# Tuning an antibody against antibiotic biosynthesis monooxygenase

Our target is antibiotic biosynthesis monooxygenase from Alphaproteobacteria: MTAIGIIATLRVQPGKEEAFEGVFAELAAAVNANEAGNSFYKLFRTEAAGVYKVMECYDNEAAVEAHRASEHFRSLGAKLGPCLAGAPEIEKLTGA

Here is our starting antibody Fv, its heavy chain (HC) and light chain (LC) each numbered sequentially: VH: EVQLVQSGAEVKKPGSSVKVSCKASGYTFIDSVISWVRQAPGQGLEWMGEIWILFGLTYYAQKFQGRVTITADESTSTAYMELSSLRSEDTAVYYCARADIDDQYIDYWGQGTLVTVSS VL: NFMLTQPHSVSESPGKTVTISCTRSSGSIRSNDLQWYQQRPGSAPTTVIYRGSNRFSGVPDRFSGSIDSSSNSASLTISGLKTEDEADYYCQSKDSILNVHVFGGGTKLTVL

Structure prediction before any mutation:
């Protein structure tokens, strides 16, 4: 079974940072409470204003699919869209 | 299995608009980015734009800004591309293509829709 | 924005190896953003290589992809060439800041 890592870079519109962080905190709480196949799901600020990293770790590809299909991801993820200044950059990694 | 089925071929006059549909099945529609790529006769592939379904965000190639509109209807799992002010150089096969939101590469292509613009 | 430059055509005999190059004009080429597609005449493209070197499902292991950072280029290598490999091949990459995708001009592979 091969772990899956995801690093996402999210660029947030000036003035939307507080709203973005709030929605993400709700999403992260829901992931931590409901997704047994997720071992890590956190938002990090970077030195560049409005630029964030999300770091995620899953037991396998099925766990990633369960995350994407979850009601909390669909509803709370959709609320992140209006805060973004550009498309997410996604890096998908295979565990060593 | 993932399928993308596009609407049929169209013949259009210059100055008019065309709207091509792309019906998705075999996966959760909001988990994808739908791109539109065209190919003029004897030419290469040209990216027109994309829609991130979950976020409701659209991005367009500069060349098509103001003439192209990409939309999606979640209730029917269908994406649309509308190109206005058609010219003869818009004659092409138009493809929709899917990328998984995580993987960020195209994994499935529609069959293509020929749009012919002639007077 | 940037360009991806491919040779217009390449040819080689059955059983031999061919390499198709893809050079990025500006900005660093990155494997995470680099794909290869195959298009047979009259058909939609199909995905061959994603993220620089990963084979898409069902693609034979004689297809391989690589990145050379020093030349800012990618390569698609097809060993044990078969007549069924005759097709047009496109590389594709992305400018993530502008969220613009760019295809190379395409390479016609002929198997003689």

Nothing here is measured; every structure and every outcome is a computed prediction.

## The HC CDR2 and CDR3 loops

We begin with HC p.Phe55Thr, and predicted affinity stands about level with that of the start. The phenylalanine lies against target Gly77, Gly81 and Pro88, whereas threonine finds no lasting partner. The pose shifts, however: HC Leu57 reaches target Gly81 and HC Asp102 pairs with target Lys92, while HC Asp31 and Leu54 give up contacts. Perhaps these changes cancel. The starting design remains the current lead.

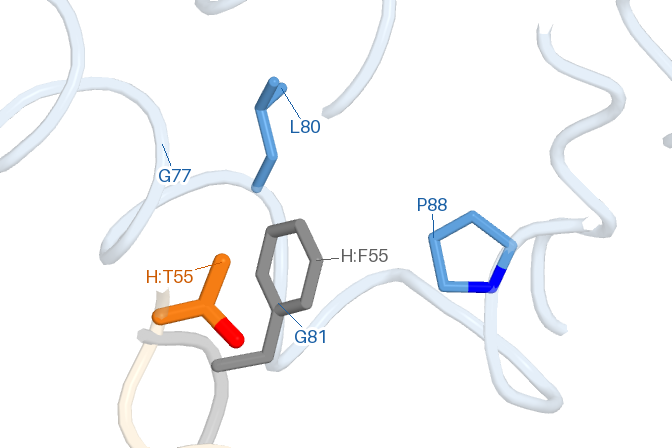
HC p.Phe55Thr, with the old side chain gray, the new one orange, and target Gly77, Leu80, Gly81 and Pro88 blue. Only one of the repeated predictions is pictured each time, with dashes for its possible hydrogen bonds; only those that persist from model to model count as bonds in the text.

With HC p.Leu57Met + HC p.Asp102Ile in place, the binder is predicted to roughly match the current lead. Methionine keeps target Leu84 and adds Gly81. Isoleucine stays against target Ile6, but replaces the aspartate's salt bridge to target Arg68 with simple packing. Together these exchanges bring no clear benefit, so we keep neither.

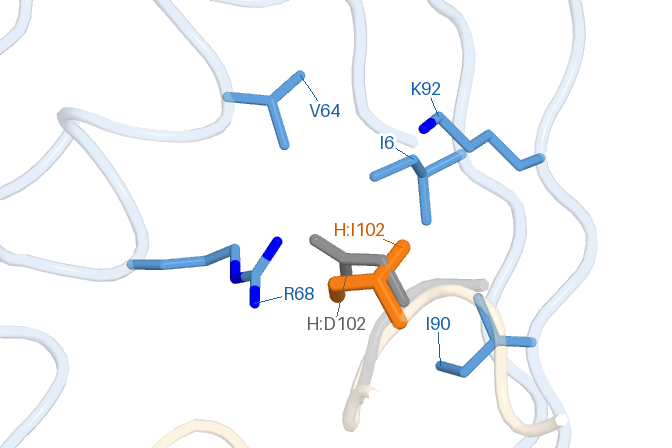
HC p.Asp102Ile among target Ile6, Val64, Arg68, Ile90 and Lys92.

Now a quick look at HC p.Asp102Leu: it seems to help predicted binding greatly. Leucine also gives up the salt bridge, and settles against target Ile6, Arg68 and Lys92. Nearby, HC Asp31 pairs with target Arg68, while HC Asp103 loses its bridge to target Lys92.

Arginine and lysine have long hydrocarbon stems, so this patch may be greasier than its charges suggest. Greasiness alone is probably not enough, given the isoleucine trial. Leucine branches farther from the backbone and may fit better, although isoleucine came with a second mutation. This variant becomes the current lead.

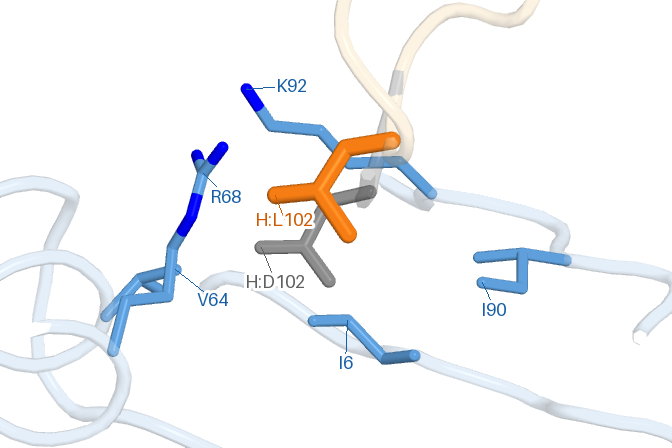
HC p.Asp102Leu beside target Ile6, Val64, Arg68, Ile90 and Lys92.

## The CDR3 loops and their neighbours

Our verdict on HC p.Gln104Ser + LC p.Asn99Pro: affinity-reducing, by prediction. The glutamine only grazes target Pro88, Glu89 and Ile90, and the shorter serine grazes Ile90 alone. Proline rests on target Ala87, as asparagine does. Such small contact changes do not explain the loss, and we keep the current lead.

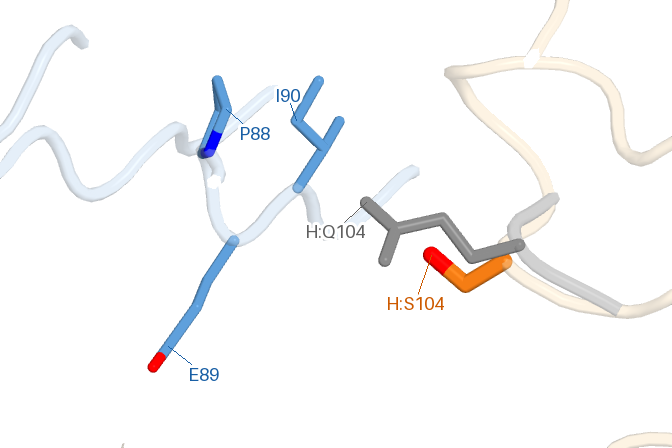
HC p.Gln104Ser near target Pro88, Glu89 and Ile90.

The binder with HC p.Leu54Asn + HC p.Leu102Phe is expected to bind far less avidly than the current lead. Leucine at HC 54 leans on target Phe73 and Arg74, while polar asparagine merely brushes Ala78. The new ring at HC 102 keeps target Ile6 and Arg68, leaves Lys92, and reaches Val64, His67 and Phe73. Notice that wider contact guarantees nothing. Lost packing at one site or crowding at the other could be responsible, and we drop both mutations.

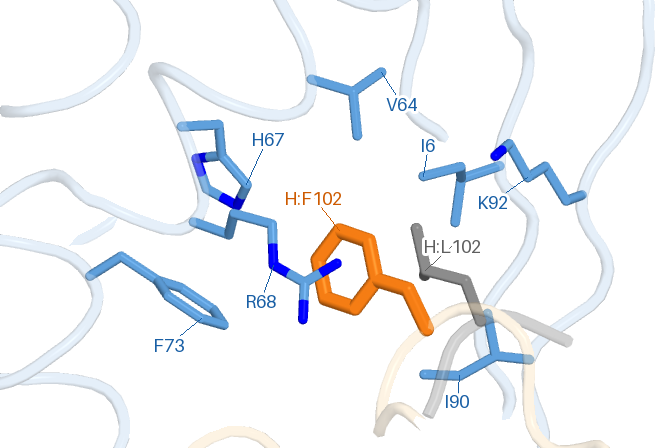
HC p.Leu102Phe among target Ile6, Val64, His67, Arg68 and Phe73.

The HC p.Ile101Met + LC p.Asn99Ser variant's predicted affinity rises above that of the current lead. Isoleucine hardly reaches target Arg68 and Ile90, but the longer, flexible methionine meets target Phe73, and sulfur often sits well against an aromatic ring. Serine exchanges packing on target Ala87 for a hydrogen bond to its backbone. HC Gln104 also gains a hydrogen bond, to the backbone of target Pro88. We cannot divide the credit, and both mutations go forward.

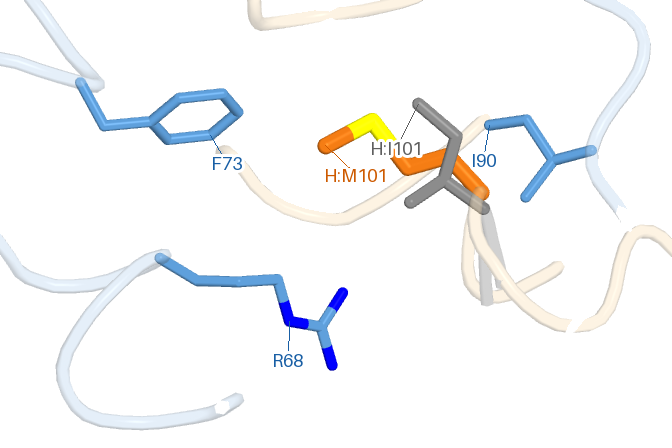
HC p.Ile101Met with target Arg68, Phe73 and Ile90.

After HC p.Gln104Leu + LC p.Ser96Lys, computed affinity stands far below that of the current lead. Leucine touches target Ile90, but its side chain cannot make glutamine's hydrogen bond to target Pro88. You might expect lysine to pair with target Glu89, yet it makes less contact there than serine does. LC Ser99 loses its backbone bond too, which suggests that the polar fit along this stretch matters. We discard the pair.

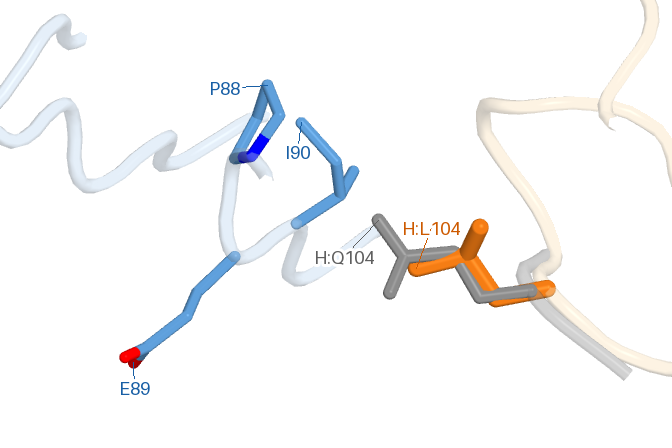
HC p.Gln104Leu alongside target Pro88, Glu89 and Ile90.

## Around target Gly81, Arg68 and Lys92

With HC p.Phe55His + HC p.Leu102Tyr, the modelled binder underperforms the current lead. Histidine holds target Gly81 but lets go of Gly77 and Pro88. Tyrosine keeps the leucine's present partners, target Ile6, Arg68 and Ile90, adding Val64 and a hydrogen bond to His67. Again a ring at HC 102 accompanies a loss, and again a second mutation clouds the cause. Neither is kept.

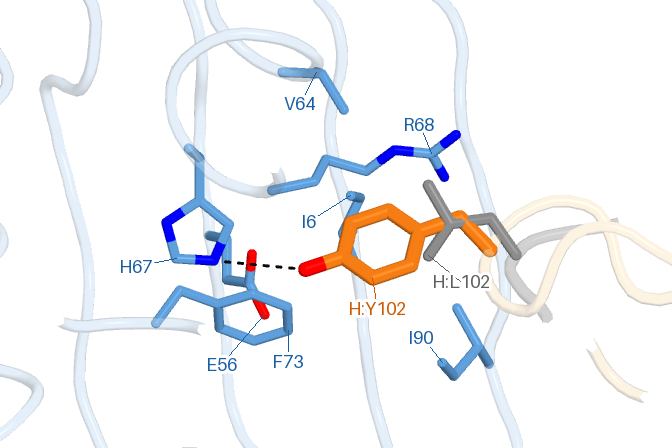
HC p.Leu102Tyr among target Ile6, Val64, His67, Arg68 and Ile90.

Next comes HC p.Leu57Thr + HC p.Asp103Glu, which seems to help predicted binding. Threonine retains target Gly81 and releases Leu84, which HC Phe55 picks up. Aspartate only skims target Lys92, whereas glutamate, one carbon longer, forms a salt bridge. HC Trp52 also gains target Ile90. Extra reach is a plausible explanation, but so is the repacking, and both mutations join the current lead.

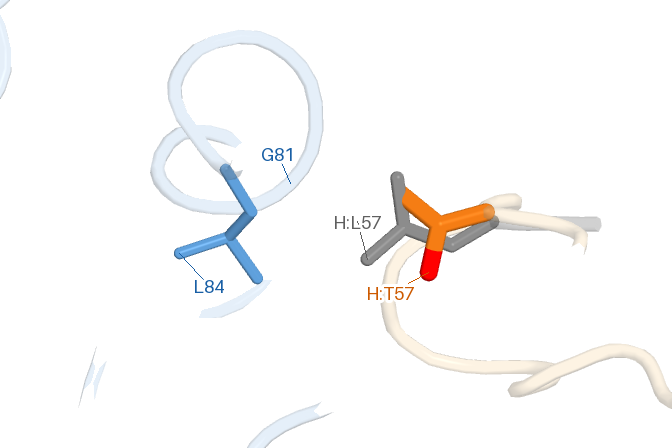
HC p.Leu57Thr next to target Gly81 and Leu84.

The prediction for HC p.Leu102Lys: strongly affinity-reducing. Leucine's packing against target Ile6, Arg68 and Ile90 dwindles to a faint touch on Ile90, and HC Trp52 loses that residue as well. This time a single mutation is responsible. A positive charge is probably unwelcome on a hydrophobic patch flanked by target Arg68 and Lys92. Leucine stays.

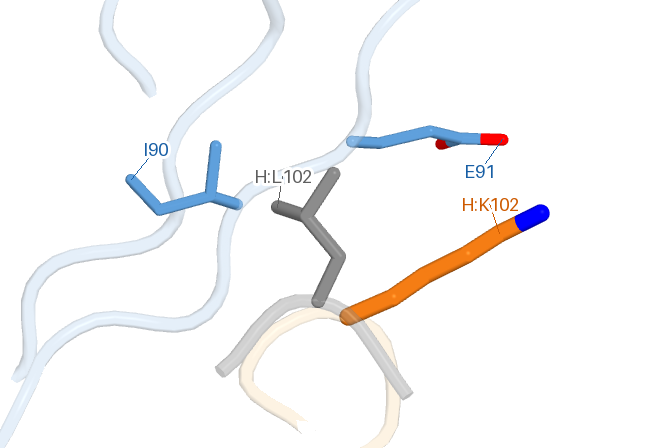
HC p.Leu102Lys near target Ile90 and Glu91, with the old binder laid onto the new pose.

The binder carrying HC p.Phe55Met + HC p.Thr57Arg is expected to bind less avidly than the current lead. Methionine keeps target Gly81, Leu84 and Pro88 but misses Gly77. Arginine replaces threonine's packing with hydrogen bonds to the backbone of target Gly81 and Leu84. Those bonds may not repay the cost of ordering two flexible side chains, and we pass on both.

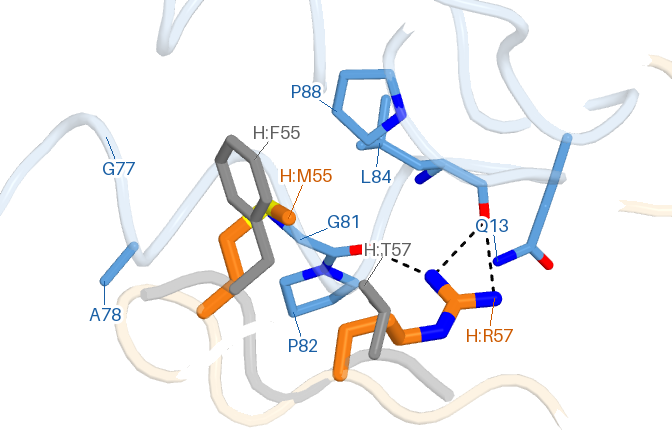
HC p.Phe55Met + HC p.Thr57Arg with target Gly77, Gly81, Leu84 and Pro88.

## The strand at target Glu89 and the helical face

The LC p.Ser96Met variant's predicted affinity stays about level with that of the current lead. Serine's hydrogen bond to target Glu89 gives way to packing, and the methionine's backbone bonds to target Arg11. Meanwhile, HC Glu103 comes near the like charge of target Glu61. It looks like an even trade, so serine remains.

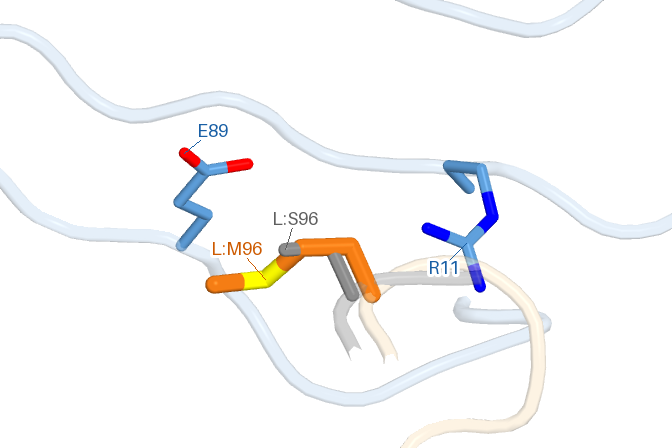
LC p.Ser96Met beside target Arg11 and Glu89.

Modelled affinity after HC p.Phe55Tyr + LC p.Asn32Asp also stands roughly level with that of the current lead. Tyrosine covers target Gly77, Gly81, Leu84 and Pro88, just as phenylalanine does. Aspartate puts a negative charge near target Glu91, which asparagine scarcely touches; water may soften that repulsion. The current lead is unchanged.

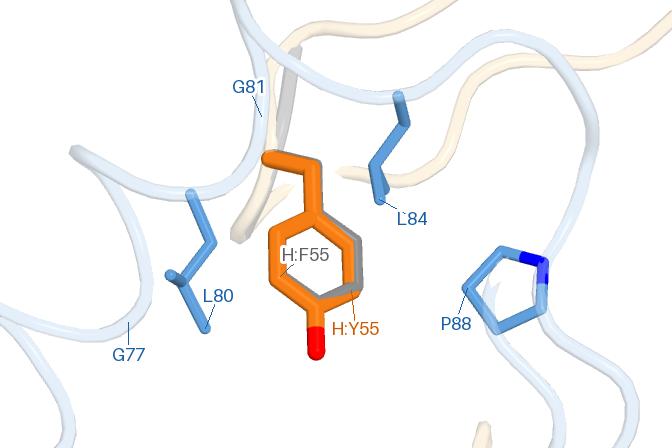
HC p.Phe55Tyr with target Gly77, Leu80, Gly81, Leu84 and Pro88.

With HC p.Asp31Asn + LC p.Leu98Arg in place, the modelled binder appears to match the current lead. Asparagine stays against target Arg68, shedding both a salt bridge to target Arg74 and a likely repulsion from target Glu65. These effects may offset each other. At LC 98, neither side chain engages the target consistently. We carry neither forward.

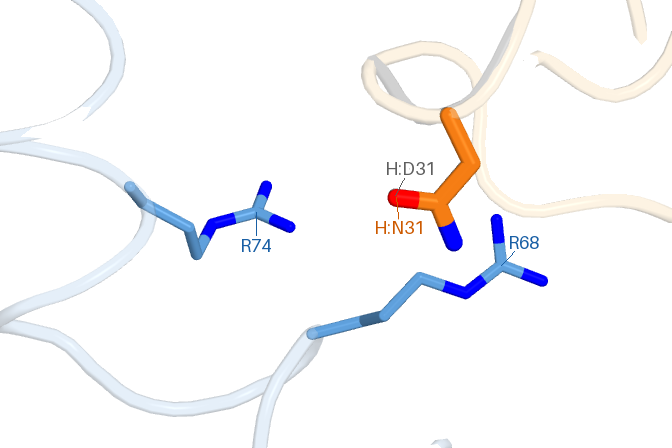
HC p.Asp31Asn near target Arg68 and Arg74.

Now take HC p.Phe55Val + HC p.Asp100Gln: it seems to hurt predicted binding badly. Of the ring's partners, valine retains only target Gly81. Glutamine still touches target Arg68, but without the aspartate's salt bridge. Remember that threonine, similar in size to valine, is tolerated at HC 55 in the starting design, albeit with a shifted pose. The lost bridge may therefore matter, but this trial cannot separate the two mutations. We keep neither.

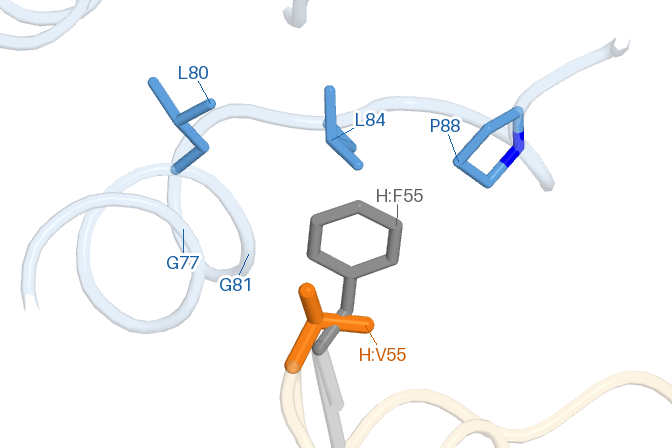
HC p.Phe55Val with target Gly77, Leu80, Gly81, Leu84 and Pro88.

## The whole interface

Our best design carries HC p.Leu57Thr + HC p.Ile101Met + HC p.Asp102Leu + HC p.Asp103Glu + LC p.Asn99Ser. It is predicted to bind far better than the start, with a confidently modelled interface.

Here is its sequence: VH: EVQLVQSGAEVKKPGSSVKVSCKASGYTFIDSVISWVRQAPGQGLEWMGEIWILFGTTYYAQKFQGRVTITADESTSTAYMELSSLRSEDTAVYYCARADMLEQYIDYWGQGTLVTVSS VL: NFMLTQPHSVSESPGKTVTISCTRSSGSIRSNDLQWYQQRPGSAPTTVIYRGSNRFSGVPDRFSGSIDSSSNSASLTISGLKTEDEADYYCQSKDSILSVHVFGGGTKLTVL

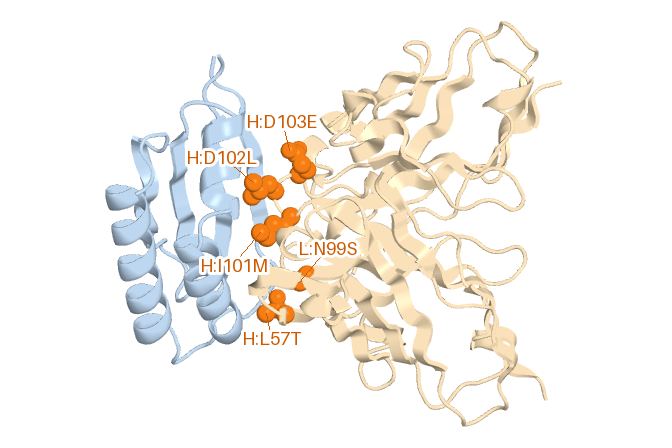
The final complex, with the target pale blue, the binder pale orange, and side chains that differ from the start as orange spheres.

So what does this target want? Most clearly, the predictions favor leucine at HC 102, against target Ile6, Arg68 and Ile90. Around it, the favored design has methionine at HC 101 reaching target Phe73, and acids at HC 100 and 103 pairing with target Arg68 and Lys92.

In HC CDR2, hydrophobic Trp52, Leu54 and Phe55 cover the surface from target Phe73 to Ile90, beside a small threonine at HC 57. Tyrosine appears acceptable at HC 55. Along target Gly86 to Glu89, polar partners are favored: HC Tyr59 and LC Ser99 bond to the backbone, while LC Lys94 and Ser96 engage target Glu89.

The predictions argue most directly against lysine at HC 102. More tentatively, because those mutations come in pairs, they discourage rings at that position, replacing HC Leu54, Asp100 or Gln104, and giving up the six-membered ring at HC 55 once HC Leu102 is in place.